# Side-chain replacements in a nanobody against a bacterial CHRD domain-containing protein

The starting design was a 119-residue nanobody that lay across the strands and adjoining loops of a bacterial CHRD domain-containing protein. Nothing was measured experimentally: all structures and effects on binding were computed. Residues are numbered sequentially along each chain, without an antibody numbering scheme.

Target sequence: MKKTLLIAAMLTFGAGQALAAAHFFSADASVNSNGALVVSFDEAGVGNATVLESLTAQGTAVYACINHGGKNPSASNKTTVTGAVRADGTFPATKNGRVRGSLEAGPPDEGNFACPSGQDLIIACVRYTDVLLTDLTNGVSIVPTGTFSRNFFSIPGSCPN

Starting nanobody: EVQLVESGGGLVQPGRSLTLSCAASGFTLTGGWAGWYRQAPGKQRELVAAIINSFTDYADSVKGRFTISRDNAKNSIYLQMNSLRPEDTALYYCARMNAERGESLPAVWGQGTQVTVSS

The two are predicted to dock like this:
Amino acid sequence: MKKTLLIAAMLTFGAGQALAAAHFFSADASVNSNGALVVSFDEAGVGNATVLESLTAQGTAVYACINHGGKNPSASNKTTVTGAVRADGTFPATKNGRVRGSLEAGPPDEGNFACPSGQDLIIACVRYTDVLLTDLTNGVSIVPTGTFSRNFFSIPGSCPN
Amino acid sequence: EVQLVESGGGLVQPGRSLTLSCAASGFTLTGGWAGWYRQAPGKQRELVAAIINSFTDYADSVKGRFTISRDNAKNSIYLQMNSLRPEDTALYYCARMNAERGESLPAVWGQGTQVTVSS
Repeated sequence: MKKTLLIAAMLTFGAGQALAAAHFFSADASVNSNGALVVSFDEAGVGNATVLESLTAQGTAVYACINHGGKNPSASNKTTVTGAVRADGTFPATKNGRVRGSLEAGPPDEGNFACPSGQDLIIACVRYTDVLLTDLTNGVSIVPTGTFSRNFFSIPGSCPN
Repeated sequence: EVQLVESGGGLVQPGRSLTLSCAASGFTLTGGWAGWYRQAPGKQRELVAAIINSFTDYADSVKGRFTISRDNAKNSIYLQMNSLRPEDTALYYCARMNAERGESLPAVWGQGTQVTVSS
């Protein structure tokens, strides 16, 4: 009981002077049509300072080639790329210590993978792991809810339905 | 009980090095992030360095001189401070947290360790 009160009371001295402590009311993830991870968030208790927000994840994208006018990518002409992705932003708070915004990270790019003449490069699917949204100014974080993957094309063994 | 214990602070001459450590007891850090903050008298607390999953961040004023690291086996994080300057004088705080899906988690803060850089 005393240790719990001590932790709650002592640890907010520098972060939440206008309010008890900074915290995320919500953070929601989706994957947009370009395959990027988008996190929208709502945070309170930040005072009137501008906050530094960081979205980090590990992304895995499957790139493939598709014929002009084709409907299905070639299962044999593809590459899987895994890489860390990140987006940072600074967000001004309202006078009530509230911050709302969004960050977009990824997908990892296809690198040196290229399609032959007559074919177009597409992203077939993407997924994100180790997703974390962090308020570095105030020392709070959340793993967003929502979805961390998107399939644009099915490729057996690589991109599930 | 959950505690963070910083150590390694002290009085040093400019140009020297110190290593700060922060050990957690009462829980195992399993993700999220860890960081070092500092506060000099009359100034706002500022981020010094952070580890967020596989990424590290540094304040511009310490880049190239300070290195943050994490040892999961010892449940500890460290701050290697090289080429110390008088303006690095401050109370240094460790902050650590795990992260949960859909749950906002504040950092757990230590009590701080004093670093004084003076001739």

CDR3 formed backbone hydrogen bonds with target G139, S141 and V143, while its R101 reached target T145 and F148. In CDR2, F55 covered target T56 and A84 to R86, and D57 formed a salt bridge with target R86. W33 of CDR1 rested on target T134 and G139, and framework Y37 and L47 met target L136. Each mutant was compared with the parent sequence, meaning the best design up to that point.

## 1. Positions 53 and 55

Where N to Y at position 53 and F to E at position 55 were made, predicted affinity climbed. E55 exchanged the phenyl ring's broad contact for a salt bridge with target R86, whereas Y53 lost the asparagine's hydrogen bond to the target D130 backbone. Charge pairing was the likelier benefit, although neither replacement was isolated. Both were carried forward.

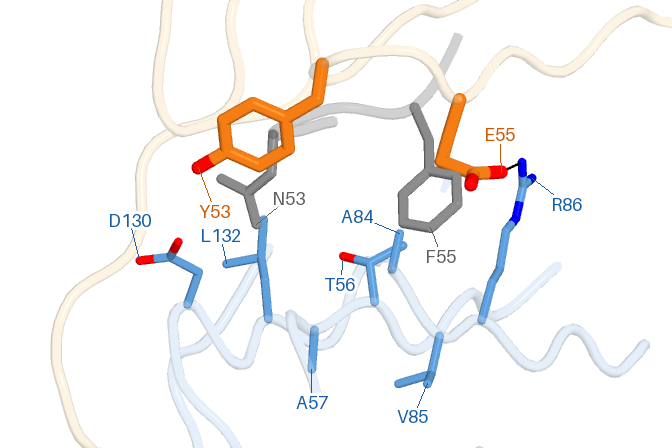
F to E at position 55 and N to Y at position 53 near target R86 and D130, with old side chains gray, new ones orange and target residues blue. Throughout, dashed lines are the polar contacts of just the one model drawn; some don't hold up in repeat predictions, and the text doesn't count them.

## 2. Positions 33, 104 and 105

With W to Y at position 33, S to L at position 104 and L to T at position 105 applied, modelled binding went down sharply. W33 had contacted target T56, R86, T134 and L136, and S104 had hydrogen-bonded to the target F24 backbone. The mutant could not be placed reliably, leaving the cause unresolved.

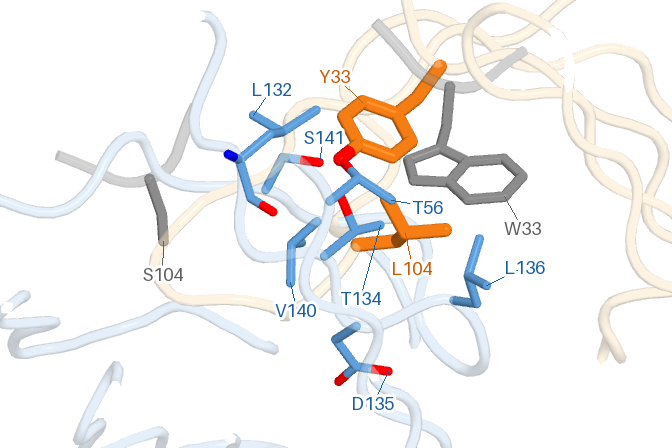
W to Y at position 33 and S to L at position 104, overlaid on the parent pose near target T134, L136 and S141.

## 3. Positions 56 and 97

T to Y at position 56 with M to L at position 97 greatly weakened predicted binding. Binder T56 had made a backbone hydrogen bond to target R86, and M97 had lain against target G139. The bulkier ring or branched leucine may have fitted poorly, but no dependable structure emerged to show this.

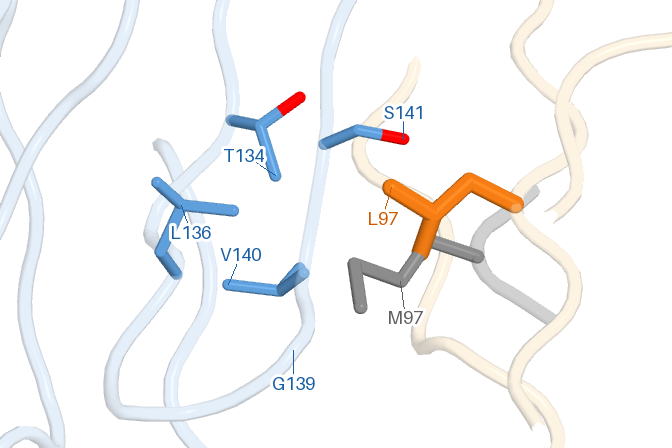
M to L at position 97 beside target T134 and G139.

## 4. Positions 53 and 104

When Y to E at position 53 and S to G at position 104 were introduced, computed binding declined steeply. G104 gave up the serine's contact with target H23 and hydrogen bond to target F24. E53 found no lasting partner, and nearby target D130, which the tyrosine had grazed, may have repelled it.

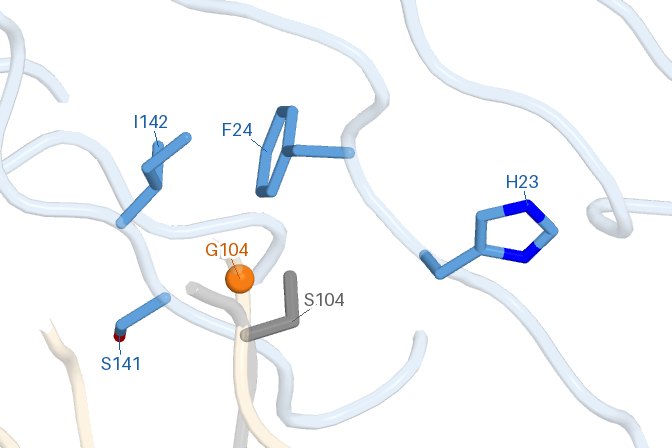
S to G at position 104 beside target H23 and F24.

## 5. Positions 55 and 103

Against the parent sequence, E to V at position 55 with E to D at position 103 was predicted to bind far more weakly. Valine still touched target R86 but could not form the salt bridge. Either acid at position 103 only brushed target S141 and I142, so the lost charge pair was the more plausible cause.

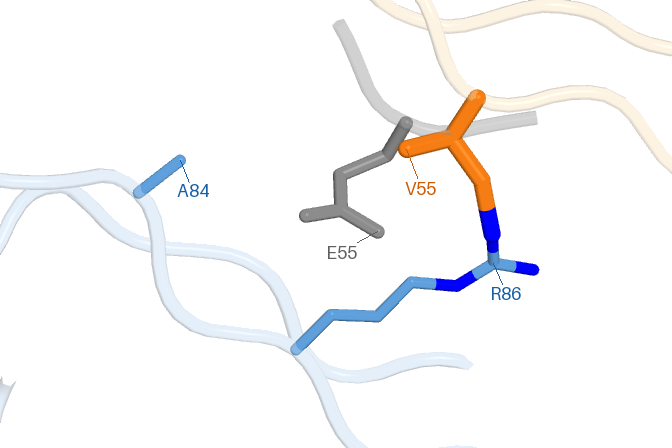
E to V at position 55 beside target A84 and R86.

## 6. Positions 103 and 107

E to W at position 103 with A to Y at position 107 was a strongly affinity-reducing change in the model. The original residues had made only glancing contacts, E103 with target S141 and I142, and A107 with target G139. Large rings may have crowded CDR3 there, although the mutant's placement was too uncertain to tell.

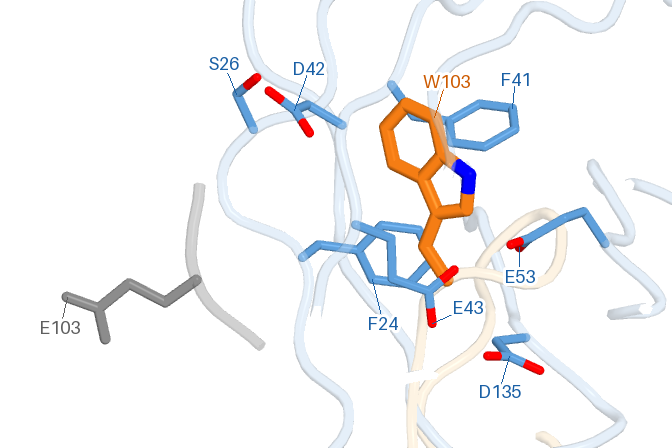
E to W at position 103, overlaid on the parent pose near target F24, F41 and E43.

## 7. Positions 33, 52 and 104

Where W to M at position 33, I to F at position 52 and S to G at position 104 were made, predicted affinity rose. The isoleucine had scarcely reached the target, whereas F52 lay against target T56, A57, A84 and D130. M33 retained contact with target T56, T134 and L136, and Y53 gained a hydrogen bond to target D130.

The slimmer methionine may have made room for the new ring. G104 again lost the serine's hydrogen bond, and its tolerance here cast suspicion on E53 in mutant 4. All three replacements entered the parent sequence.

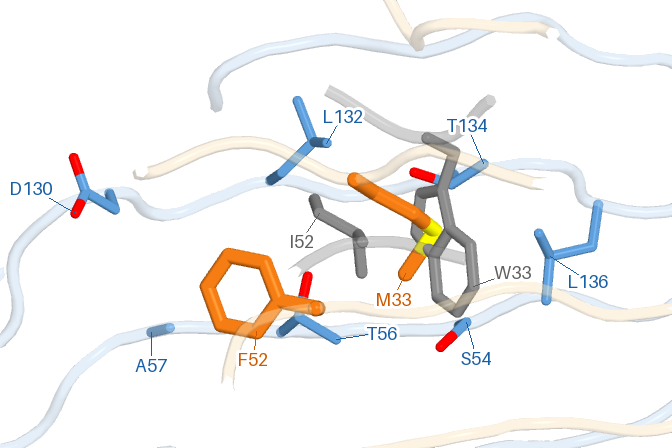
W to M at position 33 and I to F at position 52 near target T56, A57, D130 and T134.

## 8. Positions 56, 99 and 102

With T to G at position 56, A to S at position 99 and G to N at position 102 applied, modelled binding fell markedly. G56 lost a faint contact with target R86, and residue 99 moved from target S141 and I142 to L132. N102 touched target T145 but lacked the backbone hydrogen bond to target V143, which may depend on glycine's conformational freedom.

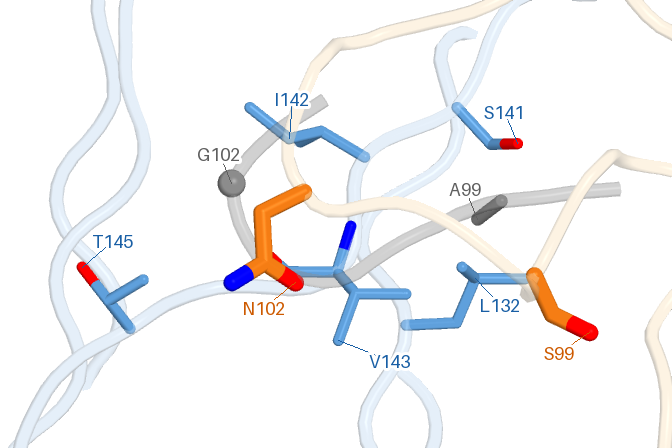
G to N at position 102 and A to S at position 99 near target L132, V143 and T145.

## 9. Positions 54 and 57

S to G at position 54 with D to P at position 57 severely weakened predicted binding. G54 lost a marginal contact with target A84, and proline removed the aspartate's salt bridge to target R86. The nanobody shifted, drawing F52 off target A57 and A84, perhaps because both replacements altered the backbone preferences of CDR2.

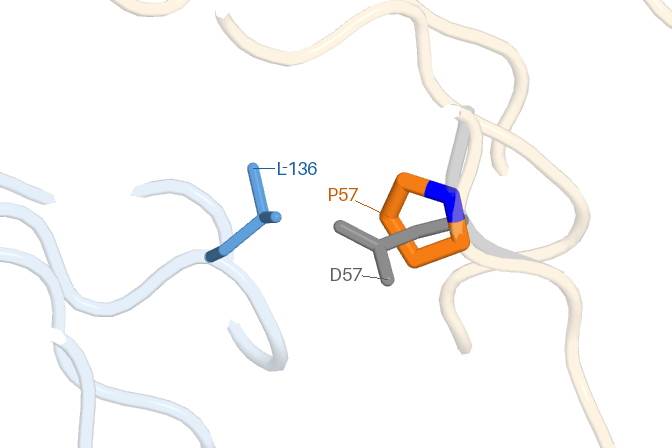
D to P at position 57 near target L136, with the parent binder overlaid on the new pose.

## 10. Positions 53, 100 and 104

When Y to H at position 53, E to Y at position 100 and G to F at position 104 were introduced, computed binding declined drastically. Y53 had hydrogen-bonded to target D130, the E100 backbone had paired with target V143, and G104 had skimmed target F24, S141 and I142. Without a trustworthy mutant structure, the loss could not be assigned.

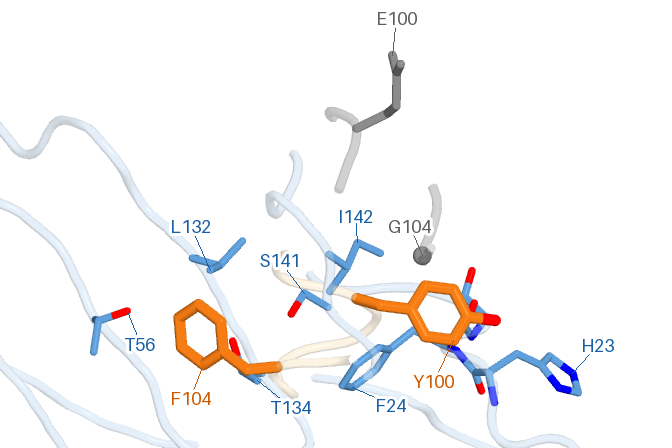
G to F at position 104 and E to Y at position 100, overlaid on the parent pose near target F24, L132 and S141.

## 11. Positions 31 and 104

Relative to the parent sequence, G to I at position 31 with G to A at position 104 gave weaker predicted binding. I31 lost the glycine's light touch on target D130, while A104 settled against target F24 and binder D57 left target L136. The added contact may not have repaid the loss of flexible glycines.

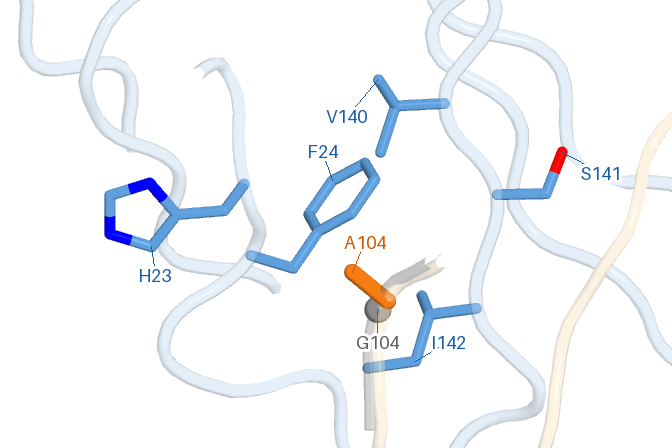
G to A at position 104 near target F24 and S141.

## 12. Positions 57 and 105

D to V at position 57 with L to A at position 105 was predicted to enhance affinity. V57 surrendered a salt bridge but stayed against target R86 and L136. It plausibly suited that leucine better and relieved repulsion from target D88, while E55 still paired with the arginine. A105 preserved the backbone hydrogen bond to target S141. Both replacements were kept, their separate contributions unknown.

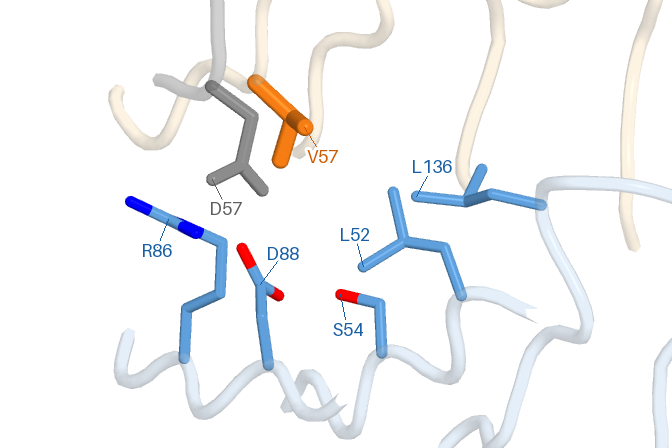
D to V at position 57 among target R86, D88 and L136.

## 13. Positions 31 and 107

Where G to K at position 31 and A to S at position 107 were made, predicted affinity dropped substantially. K31, like glycine, hardly reached target D130. A107 had nestled against target G139 with a backbone-to-backbone hydrogen bond; S107 still bonded to that residue but lost the close fit. R101 also left target T145, suggesting a wider disturbance of CDR3.

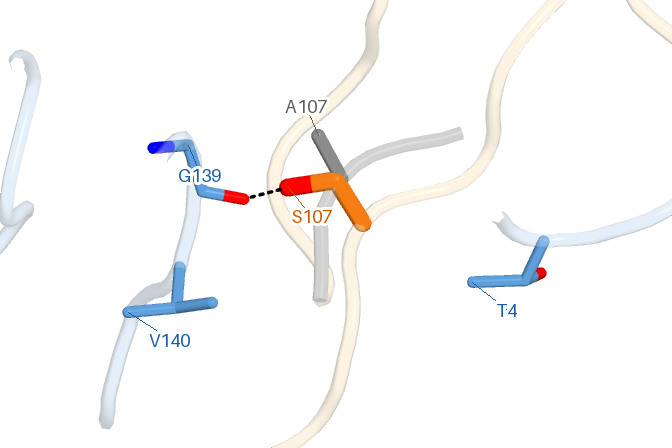
A to S at position 107 beside target G139 and V140.

## 14. Positions 54 and 97

With S to E at position 54 and M to N at position 97 applied, modelled binding stayed about flat. E54 turned a slight contact with target A84 into a hydrogen bond to its backbone, while N97 traded target T134 and G139 for L132. A gain and a loss may have cancelled. The parent sequence was retained.

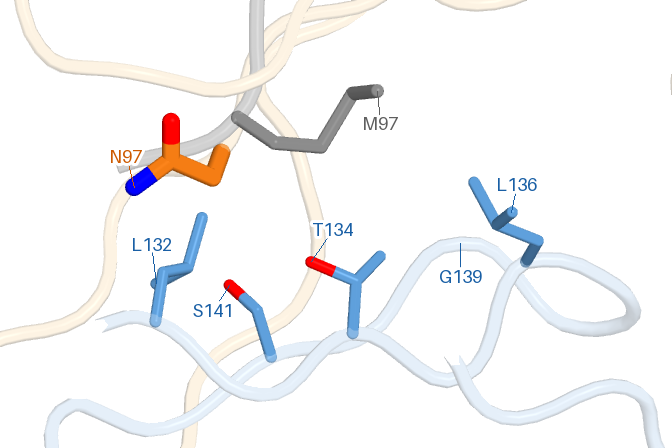
M to N at position 97 near target L132, T134 and G139.

## 15. Positions 55 and 105

E to F at position 55 with A to L at position 105, both reversions, greatly weakened predicted binding. L105 kept the backbone bond to target S141. F55 spread over target A84, V85 and R86 but forfeited the salt bridge, which, as in mutant 5, suggested that charge mattered more here than nonpolar contact.

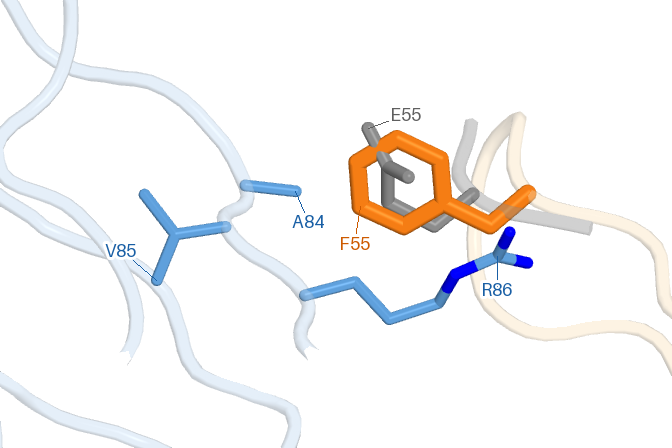
E to F at position 55 beside target A84, V85 and R86.

## 16. Positions 31 and 97

When G to N at position 31 and M to I at position 97 were introduced, computed binding declined sharply. N31 made no persistent contact, and I97 added target V140 to the methionine's partners. However, R101 lost its hold on target T145, G146 and F148, which may have outweighed the local gain.

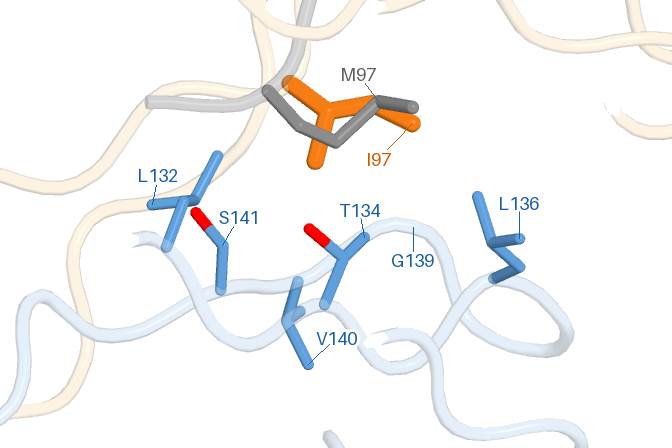
M to I at position 97 near target T134, G139 and V140.

## 17. Positions 53 and 105

Compared with the parent sequence, Y to F at position 53 with A to I at position 105 gave weaker modelled binding. I105 maintained the backbone bond to target S141. F53 remained against target Q58 and D130 but lost both the hydrogen bond to the latter and contact with target A84, consistent with a useful role for the hydroxyl.

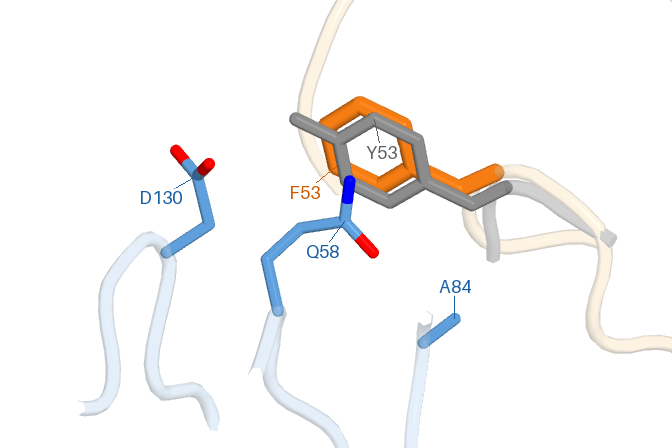
Y to F at position 53 beside target Q58, A84 and D130.

## 18. Positions 33, 102 and 104

M to I at position 33, G to V at position 102 and G to E at position 104 together were predicted to reduce affinity greatly. I33 exchanged target L136 for L132, and neither V102 nor E104 held a stable contact. As in mutant 8, replacing G102 removed its backbone bond to target V143, a possible shared cause.

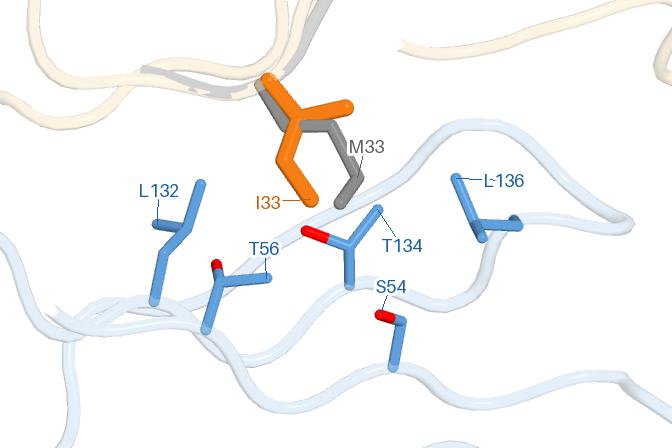
M to I at position 33 near target T56, L132, T134 and L136.

## The final design and what the target favored

The best design was mutant 12, which was predicted to bind far better than the start, with a confidently modelled interface. It carried M33, F52, Y53, E55, V57, G104 and A105.

Final nanobody: EVQLVESGGGLVQPGRSLTLSCAASGFTLTGGMAGWYRQAPGKQRELVAAIFYSETVYADSVKGRFTISRDNAKNSIYLQMNSLRPEDTALYYCARMNAERGEGAPAVWGQGTQVTVSS

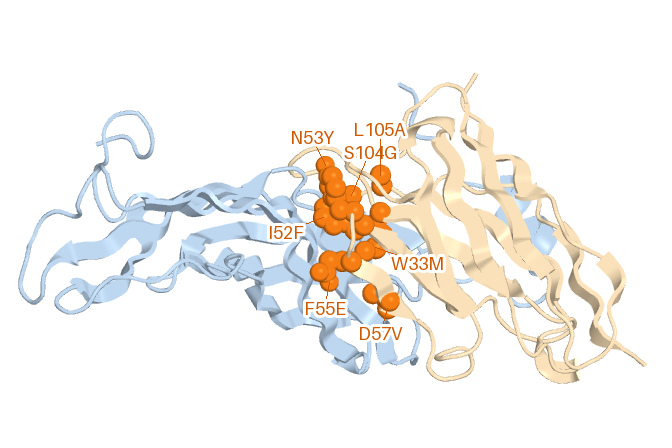
The final complex, with the target pale blue, the binder pale orange and side chains differing from the start as orange spheres.

Because replacements always came in groups, individual preferences remained inferences. In CDR2, the predictions favored an aromatic ring at position 52 over target T56 and A57, a tyrosine at 53 bonding to target D130, an acid at 55 facing target R86, and a small nonpolar residue at 57 near target D88 and L136. A flexible methionine at 33 joined framework Y37 and L47 around that leucine.

In CDR3, they favored backbone hydrogen bonds to target G139, S141 and V143, small residues at positions 102, 104, 105 and 107, and R101 lying against target T145 and F148. They disfavored designs that removed the charge at 55, placed an acid at 53 or proline at 57, replaced binder G31, or enlarged those small CDR3 residues.